Tuning a minibinder against a plant SKP1-like protein

The target was a SKP1-like protein from Caryophyllales, a relative of the adaptors in SCF ubiquitin ligases. The site lay on the helices and loops toward its C-terminal end.

Target sequence: MSPSPSPSPSTSSTNKRKIKLRSSDGKTFEVEEEVAMQSETIKSMIEVVPIPEVSGKTLSLVIDYCNKNKDDLHDDLIDWALRLFEADQAAFFDLVLAAHYLKIKSLEDLTSKTVAGVIRGKSLEEIRQTFNINK

Starting minibinder: MSEAYRELARKIEELRRRFPGHPLFELVDKYLETAKDVRNKEDFMKWFRGAISDLTDHISESEEDHELLEEIAEALMDFFMRFEDEENQ

Predicted starting complex, target first:
Amino acid sequence: MSPSPSPSPSTSSTNKRKIKLRSSDGKTFEVEEEVAMQSETIKSMIEVVPIPEVSGKTLSLVIDYCNKNKDDLHDDLIDWALRLFEADQAAFFDLVLAAHYLKIKSLEDLTSKTVAGVIRGKSLEEIRQTFNINK
Amino acid sequence: MSEAYRELARKIEELRRRFPGHPLFELVDKYLETAKDVRNKEDFMKWFRGAISDLTDHISESEEDHELLEEIAEALMDFFMRFEDEENQ
Repeated sequence: MSPSPSPSPSTSSTNKRKIKLRSSDGKTFEVEEEVAMQSETIKSMIEVVPIPEVSGKTLSLVIDYCNKNKDDLHDDLIDWALRLFEADQAAFFDLVLAAHYLKIKSLEDLTSKTVAGVIRGKSLEEIRQTFNINK
Repeated sequence: MSEAYRELARKIEELRRRFPGHPLFELVDKYLETAKDVRNKEDFMKWFRGAISDLTDHISESEEDHELLEEIAEALMDFFMRFEDEENQ
């Protein structure tokens, strides 16, 4: 029996991720994550990543975005951001700040375009309602 | 003067060149001045909604006015994003 087809040269089916370590004198080393995980200190840094500037509610929104964006659901992302803006503007602005803090450029762009988009094609009265400009 | 504010002012000057003589810029200049007093998200949200309300009340339904309002709103959002640099002061 001939051996089965060799693993394809396609992207890392083994998931041999490498991480970068920076020493105190500024030198960088690229090592496999598994190798670095032998250090309990490095392992602790990897297992839970603290994000002190972002609430759990807001981080959940960021994760929802990242999942949809990974799946190339662009039309869904536009609708999702618009609905969030209309339903909970405070959460929307928290998301804007989180996108900037986390350096997620595509989310920054989405949020900026969402605000412009809620203006485009709307009457002045519709704009006032969308921005919760009440009397 | 913060970098976020300088970028906002620069963006507004660009818009002024694209929409020369537009009367809305008198009102925009008012909000540009008060942008210096924004210190946090709560201040921004109040200031932003007030600015959009006033700007919306001073434009027509024309395509040009809508485009200007869109561009201003986008510039204010960019200012908000850059605002984070001030939280670590």

All structures and binding effects here were computed, not measured in a laboratory. Each candidate was built on the best design so far, the baseline, which changed only where stated. Substitutions are in the binder, and the residues they contact are the target's.

1. The first candidate was L69F/E70F/R82Q, in binder helix 4. L69 had packed on target I119, E70 had lain against I119 and formed a salt bridge with R120, and R82 had no stable partner. Judged against the baseline, the trio conferred diminished predicted binding. F69 added target I127, but F70 touched only A116. Losing the salt bridge may have contributed.

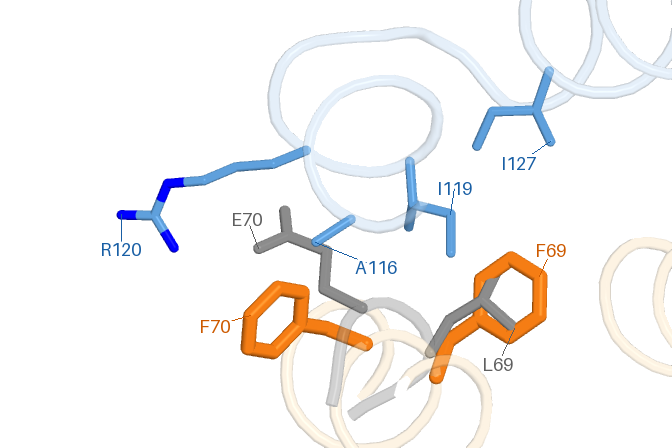
E70F and L69F near target A116, I119, R120 and I127, with old side chains gray, new ones orange and target residues blue. Only one of the repeated predictions is pictured each time, with dashes for its possible hydrogen bonds; some don't hold up in repeat predictions, and the text doesn't count them.

2. T56A/H66L replaced a helix 3 threonine resting on target L124, I127 and R128, and a helix 4 histidine hydrogen-bonded to the K122 backbone. Modelled recognition of the target was intact. Both new residues merely grazed L124 and I127, suggesting the original contacts were dispensable or offset.

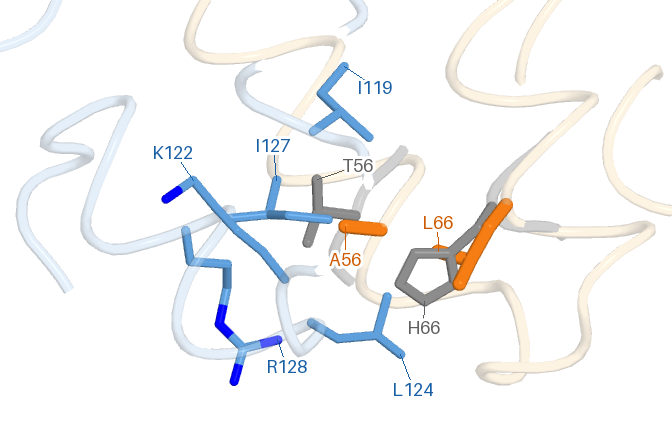
T56A and H66L beside target K122, L124, I127 and R128.

3. In F48Y/E61D, F48 had packed on target F93 and F131, while loop residue E61 had touched S123 and L124 and hydrogen-bonded to the latter's backbone. The pair made for an essentially unchanged binder in the prediction. Y48 contacted F93 and V115, and D61 kept only the L124 packing. Preserving an aromatic ring against F93 may have been enough.

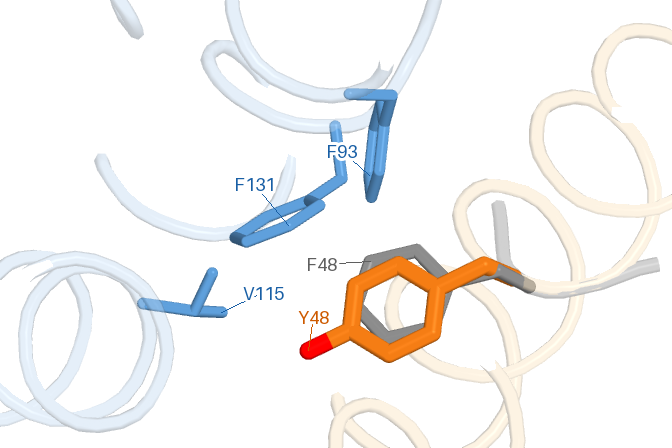
F48Y with target F93, V115 and F131.

4. H66I, on its own, changed the histidine bonded to the target's K122 backbone. It conferred no real change in predicted binding. I66 settled against I119, so hydrophobic packing could apparently stand in for that hydrogen bond.

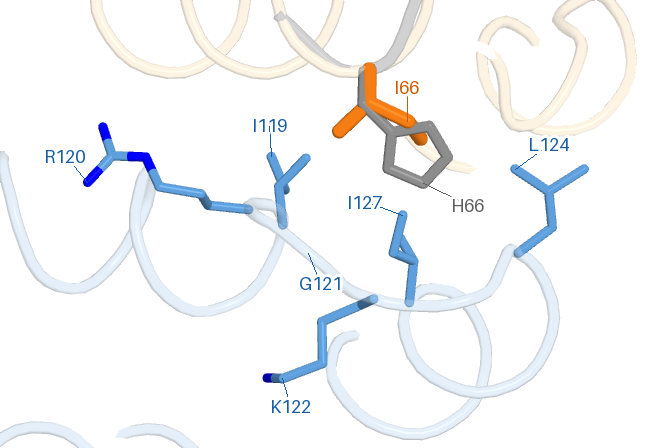
H66I near target I119, K122 and L124.

5. S53Y/S60L/E70K altered S53, which sat on target I133, S60, which brushed L124, and E70, the partner of R120. Computed recognition was far poorer. No reliable pose emerged, so the new contacts were unknown. Lysine facing arginine could have been repulsive, though the two bulkier substitutions might also have interfered.

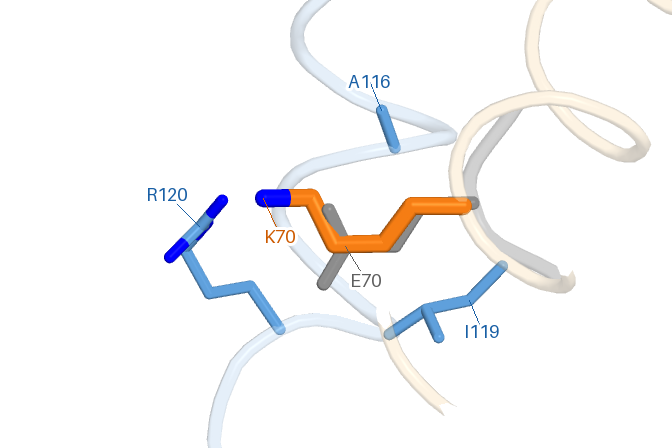
E70K, laid onto the baseline's pose, near target A116, I119 and R120.

6. I52M changed a helix 3 residue packed on target F131 and I133. It made for a binder predicted to be about as good. M52 let go of I133 but kept F131, which seemed sufficient for a hydrophobic residue here.

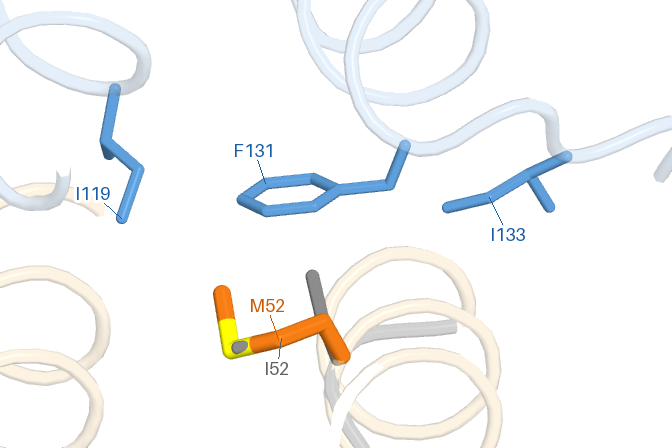
I52M with target F131 and I133.

7. Next came R49T/E61I/D85N. R49 had hydrogen-bonded to the target's N132 backbone, E61 had held S123 and L124, and D85 had skimmed H100. The set conferred weaker predicted binding. N85 packed on H100, but T49 scarcely reached Q89 and F131, and I61 scarcely reached L124. Giving up both hydrogen bonds and the loop packing was a plausible cause.

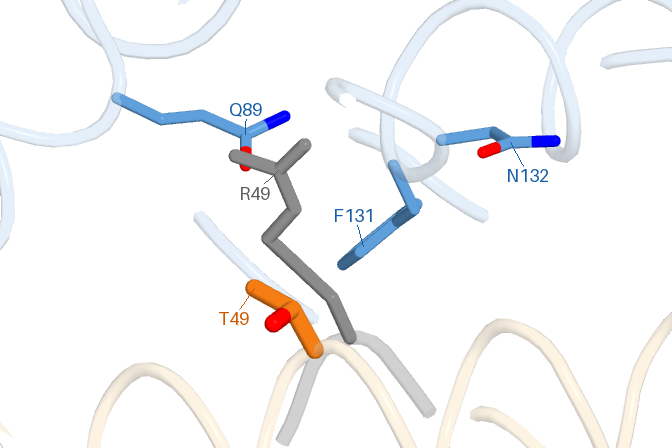
R49T near target Q89, F131 and N132.

8. F44W enlarged a helix 3 ring that rested on target F93. Modelled recognition was better, and this candidate became the baseline. W44 still packed on F93, and binder K41 gained a hydrogen bond to the A90 backbone. The broader indole probably covered this hydrophobic surface more fully.

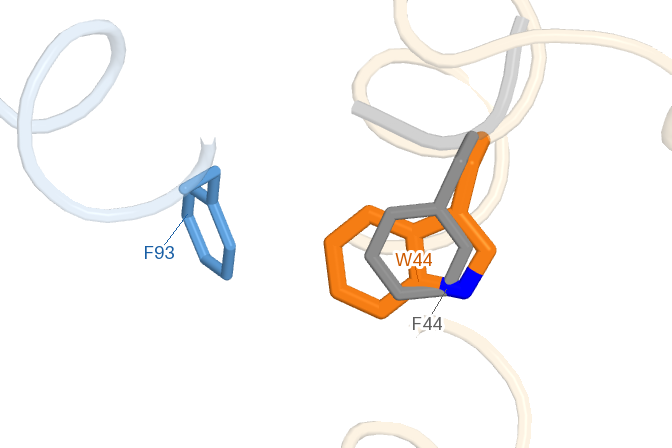
F44W against target F93.

9. D78P/R82Y/E84R lay along helix 4, where D78 had hydrogen-bonded to target S112, and R82 and E84 had only brushed H100 and L97, respectively. It made for a much unchanged binder in the model. P78 had no lasting contact, Y82 packed on H100, and R84 remained marginal. The S112 bond was either minor or compensated.

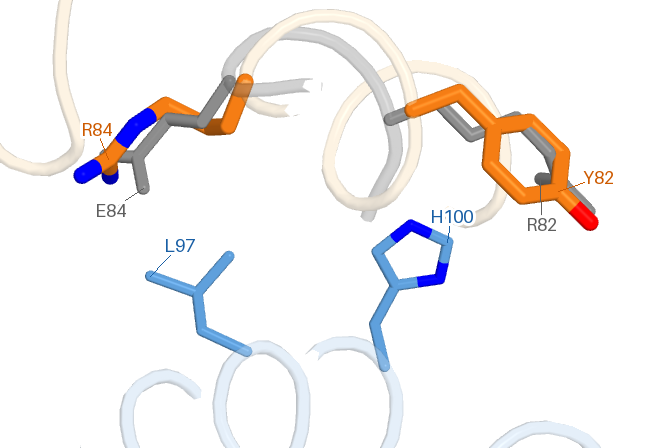
E84R and R82Y beside target L97 and H100.

10. Before R49Q/S53V/E84F, R49 was hydrogen-bonded to target Q89, S53 lay on I133, and E84 hardly met L97. The combination conferred improved predicted binding and became the baseline. Q49 kept the Q89 bond, V53 packed on F131 and N132, and F84 packed on L97, while binder L69 gained I127. Setting nonpolar side chains against nonpolar patches likely helped, though no substitution was tested alone.

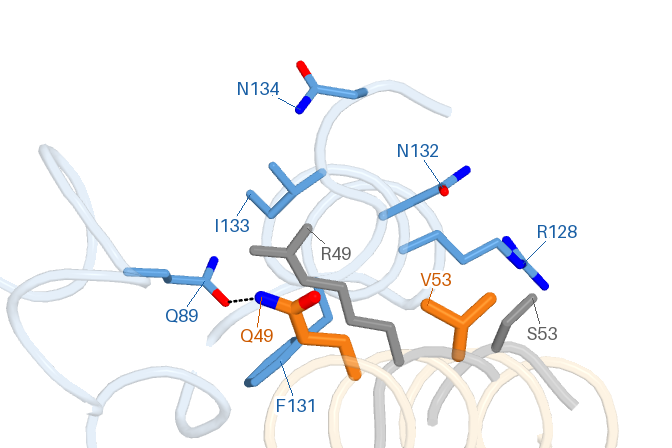
R49Q and S53V with target Q89, F131, N132 and I133.

11. Q49M/I52M/M77F replaced Q49, bonded to target Q89, I52, lying on F131, and M77, nestled among F93, V96, S112 and V115. Predicted recognition was poorer. Yet M49 spread over a patch including F93, F131 and I133, M52 kept F131, and F77 added F92 and T111. Since I52M had been tolerated earlier, the lost Q89 bond or crowding at 77 seemed likelier causes.

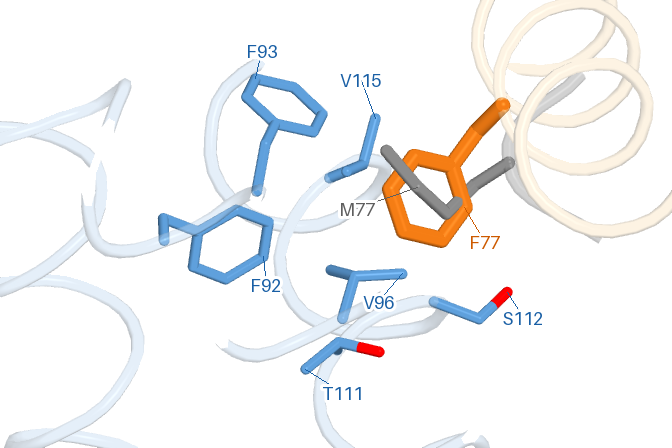
M77F among target F92, F93, V96, T111, S112 and V115.

12. In W44L/T56W/D85Q, W44 had covered target F93, T56 had touched L124 and I127, and D85 had packed on H100 and paired with K103. The model made this a far worse binder. L44 lost steady contact, Q85 barely met H100, and W56 extended to I119, K122 and S123, while binder D57 lost its R128 salt bridge. Shrinking 44 fitted the earlier preference for a large ring, but the other changes could also have hurt.

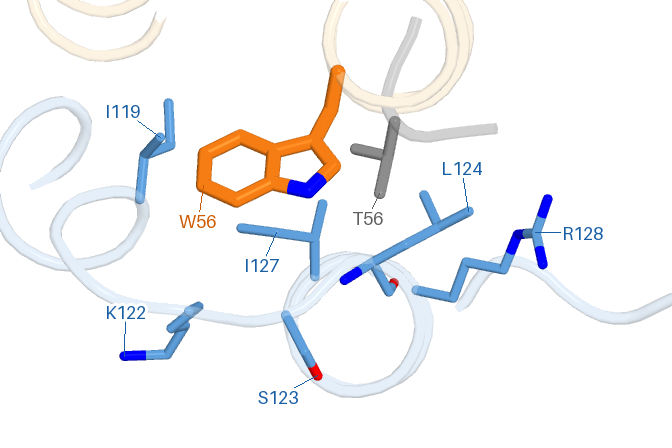
T56W near target I119, K122, S123, L124, I127 and R128.

13. L69T changed the leucine spanning target I119 and I127. It conferred diminished computed binding. T69 reached only I119, and a short, partly polar side chain was probably a poor match for the two isoleucines.

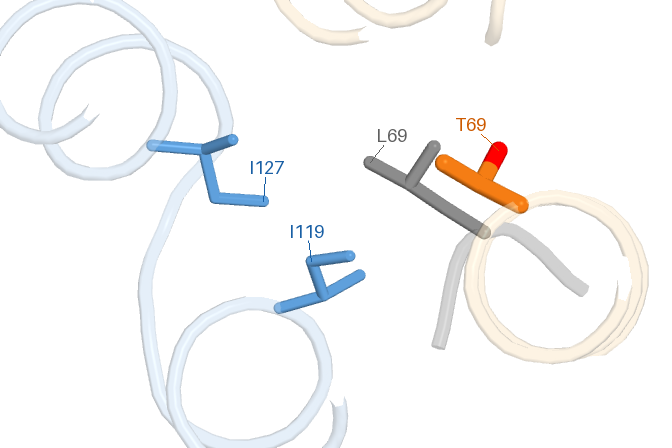
L69T with target I119 and I127.

14. I52L/A73L/F80Y involved I52 on target F131, A73 just touching V115 and I119, and F80 on V96 and L97. Modelled recognition was much poorer. L52 added I133, L73 packed on V115 and I119, and Y80 hydrogen-bonded to the F93 backbone. These gains did not explain the result, but overpacking might have, since binder F48 lost V115 and V53 left F131 and N132.

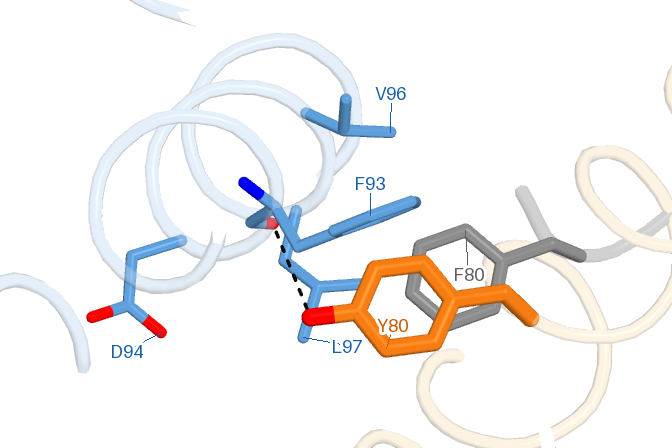
F80Y beside target F93, D94, V96 and L97.

15. V53E put an acid in place of the valine packed on target F131 and N132. It made for a worse predicted binder. E53 left F131 and only grazed N132, suggesting that this aromatic surface preferred a compact, uncharged neighbor.

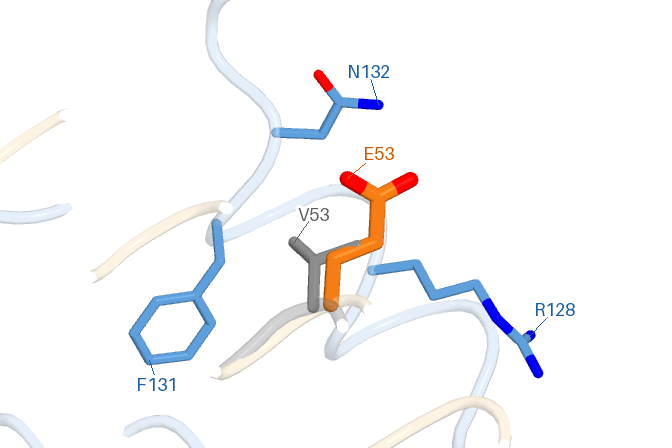
V53E near target R128, F131 and N132.

16. E70D shortened the glutamate that lay along target A116, I119 and R120 and paired with the arginine. It conferred sharply diminished predicted binding. D70 kept the salt bridge and A116 but lost packing on I119 and R120, and binder contacts with S123, I127 and N132 slipped too. Charge alone was evidently insufficient, and glutamate's extra methylene probably supplied both reach and packing.

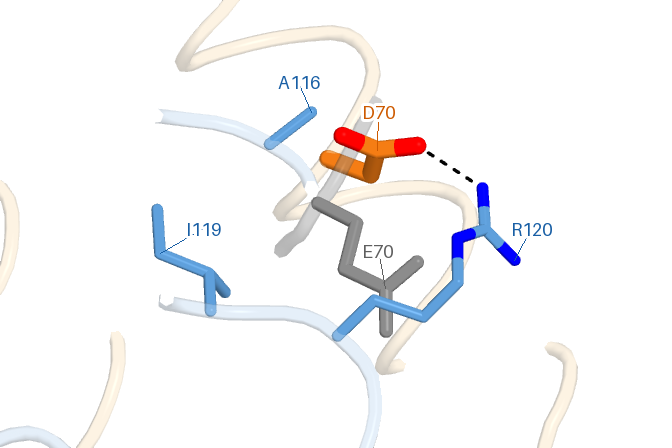
E70D with target A116, I119 and R120.

17. In L76F/M81P, L76 had no steady target contact, while M81 had packed on V96, H100 and E108, its backbone hydrogen-bonding to H100. Predicted recognition was better, and the pair was kept. P81 packed on L97 and H100, binder R82 gained H100, and F76 stayed clear of the target. Proline may have reshaped the end of helix 4, or F76 may have firmed up the binder's fold, but the contacts did not settle which.

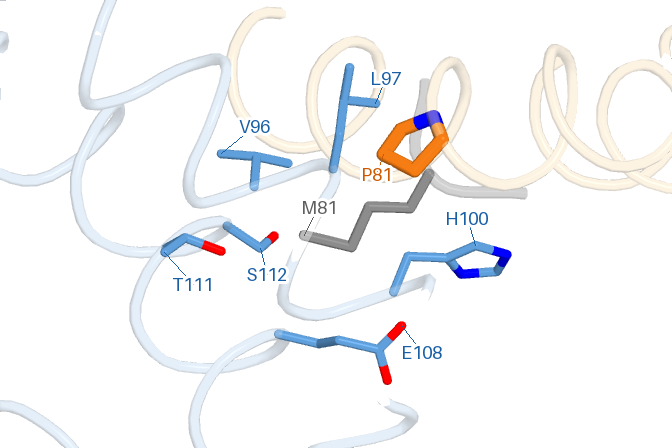
M81P near target V96, L97, H100 and E108.

The best design carried F44W/R49Q/S53V/L76F/M81P/E84F. It was predicted to bind far better than the start, with a confidently modelled interface.

Final sequence: MSEAYRELARKIEELRRRFPGHPLFELVDKYLETAKDVRNKEDWMKWFQGAIVDLTDHISESEEDHELLEEIAEAFMDFFPRFFDEENQ

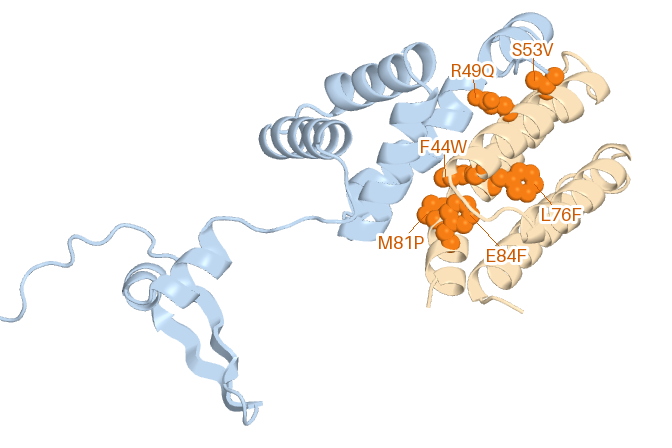
The final complex, with the target pale blue, the binder pale orange and side chains that differ from the start as orange spheres.

The predictions favored a hydrophobic core with well-placed polar partners at its edges. The clearest preferences, from single substitutions, were tryptophan at binder position 44 against target F93, valine over glutamate at 53 against F131, leucine over threonine at 69 against I119 and I127, and full-length glutamate at 70 beside R120. Combined substitutions gave softer support to glutamine at 49 for Q89, and to proline at 81 and phenylalanine at 84 around L97 and H100. Binder F48 and M77 completed the core, K41 and D57 formed salt bridges with target D94 and R128, and positions 52 and 66 tolerated some hydrophobic swaps.

The predictions argued against shortening 69 or 70 and against an acid at 53. Combinations that added bulk at 56, 73 or 77 also fared poorly despite new contacts, so the models appeared to favor a close fit over simply touching more of the target.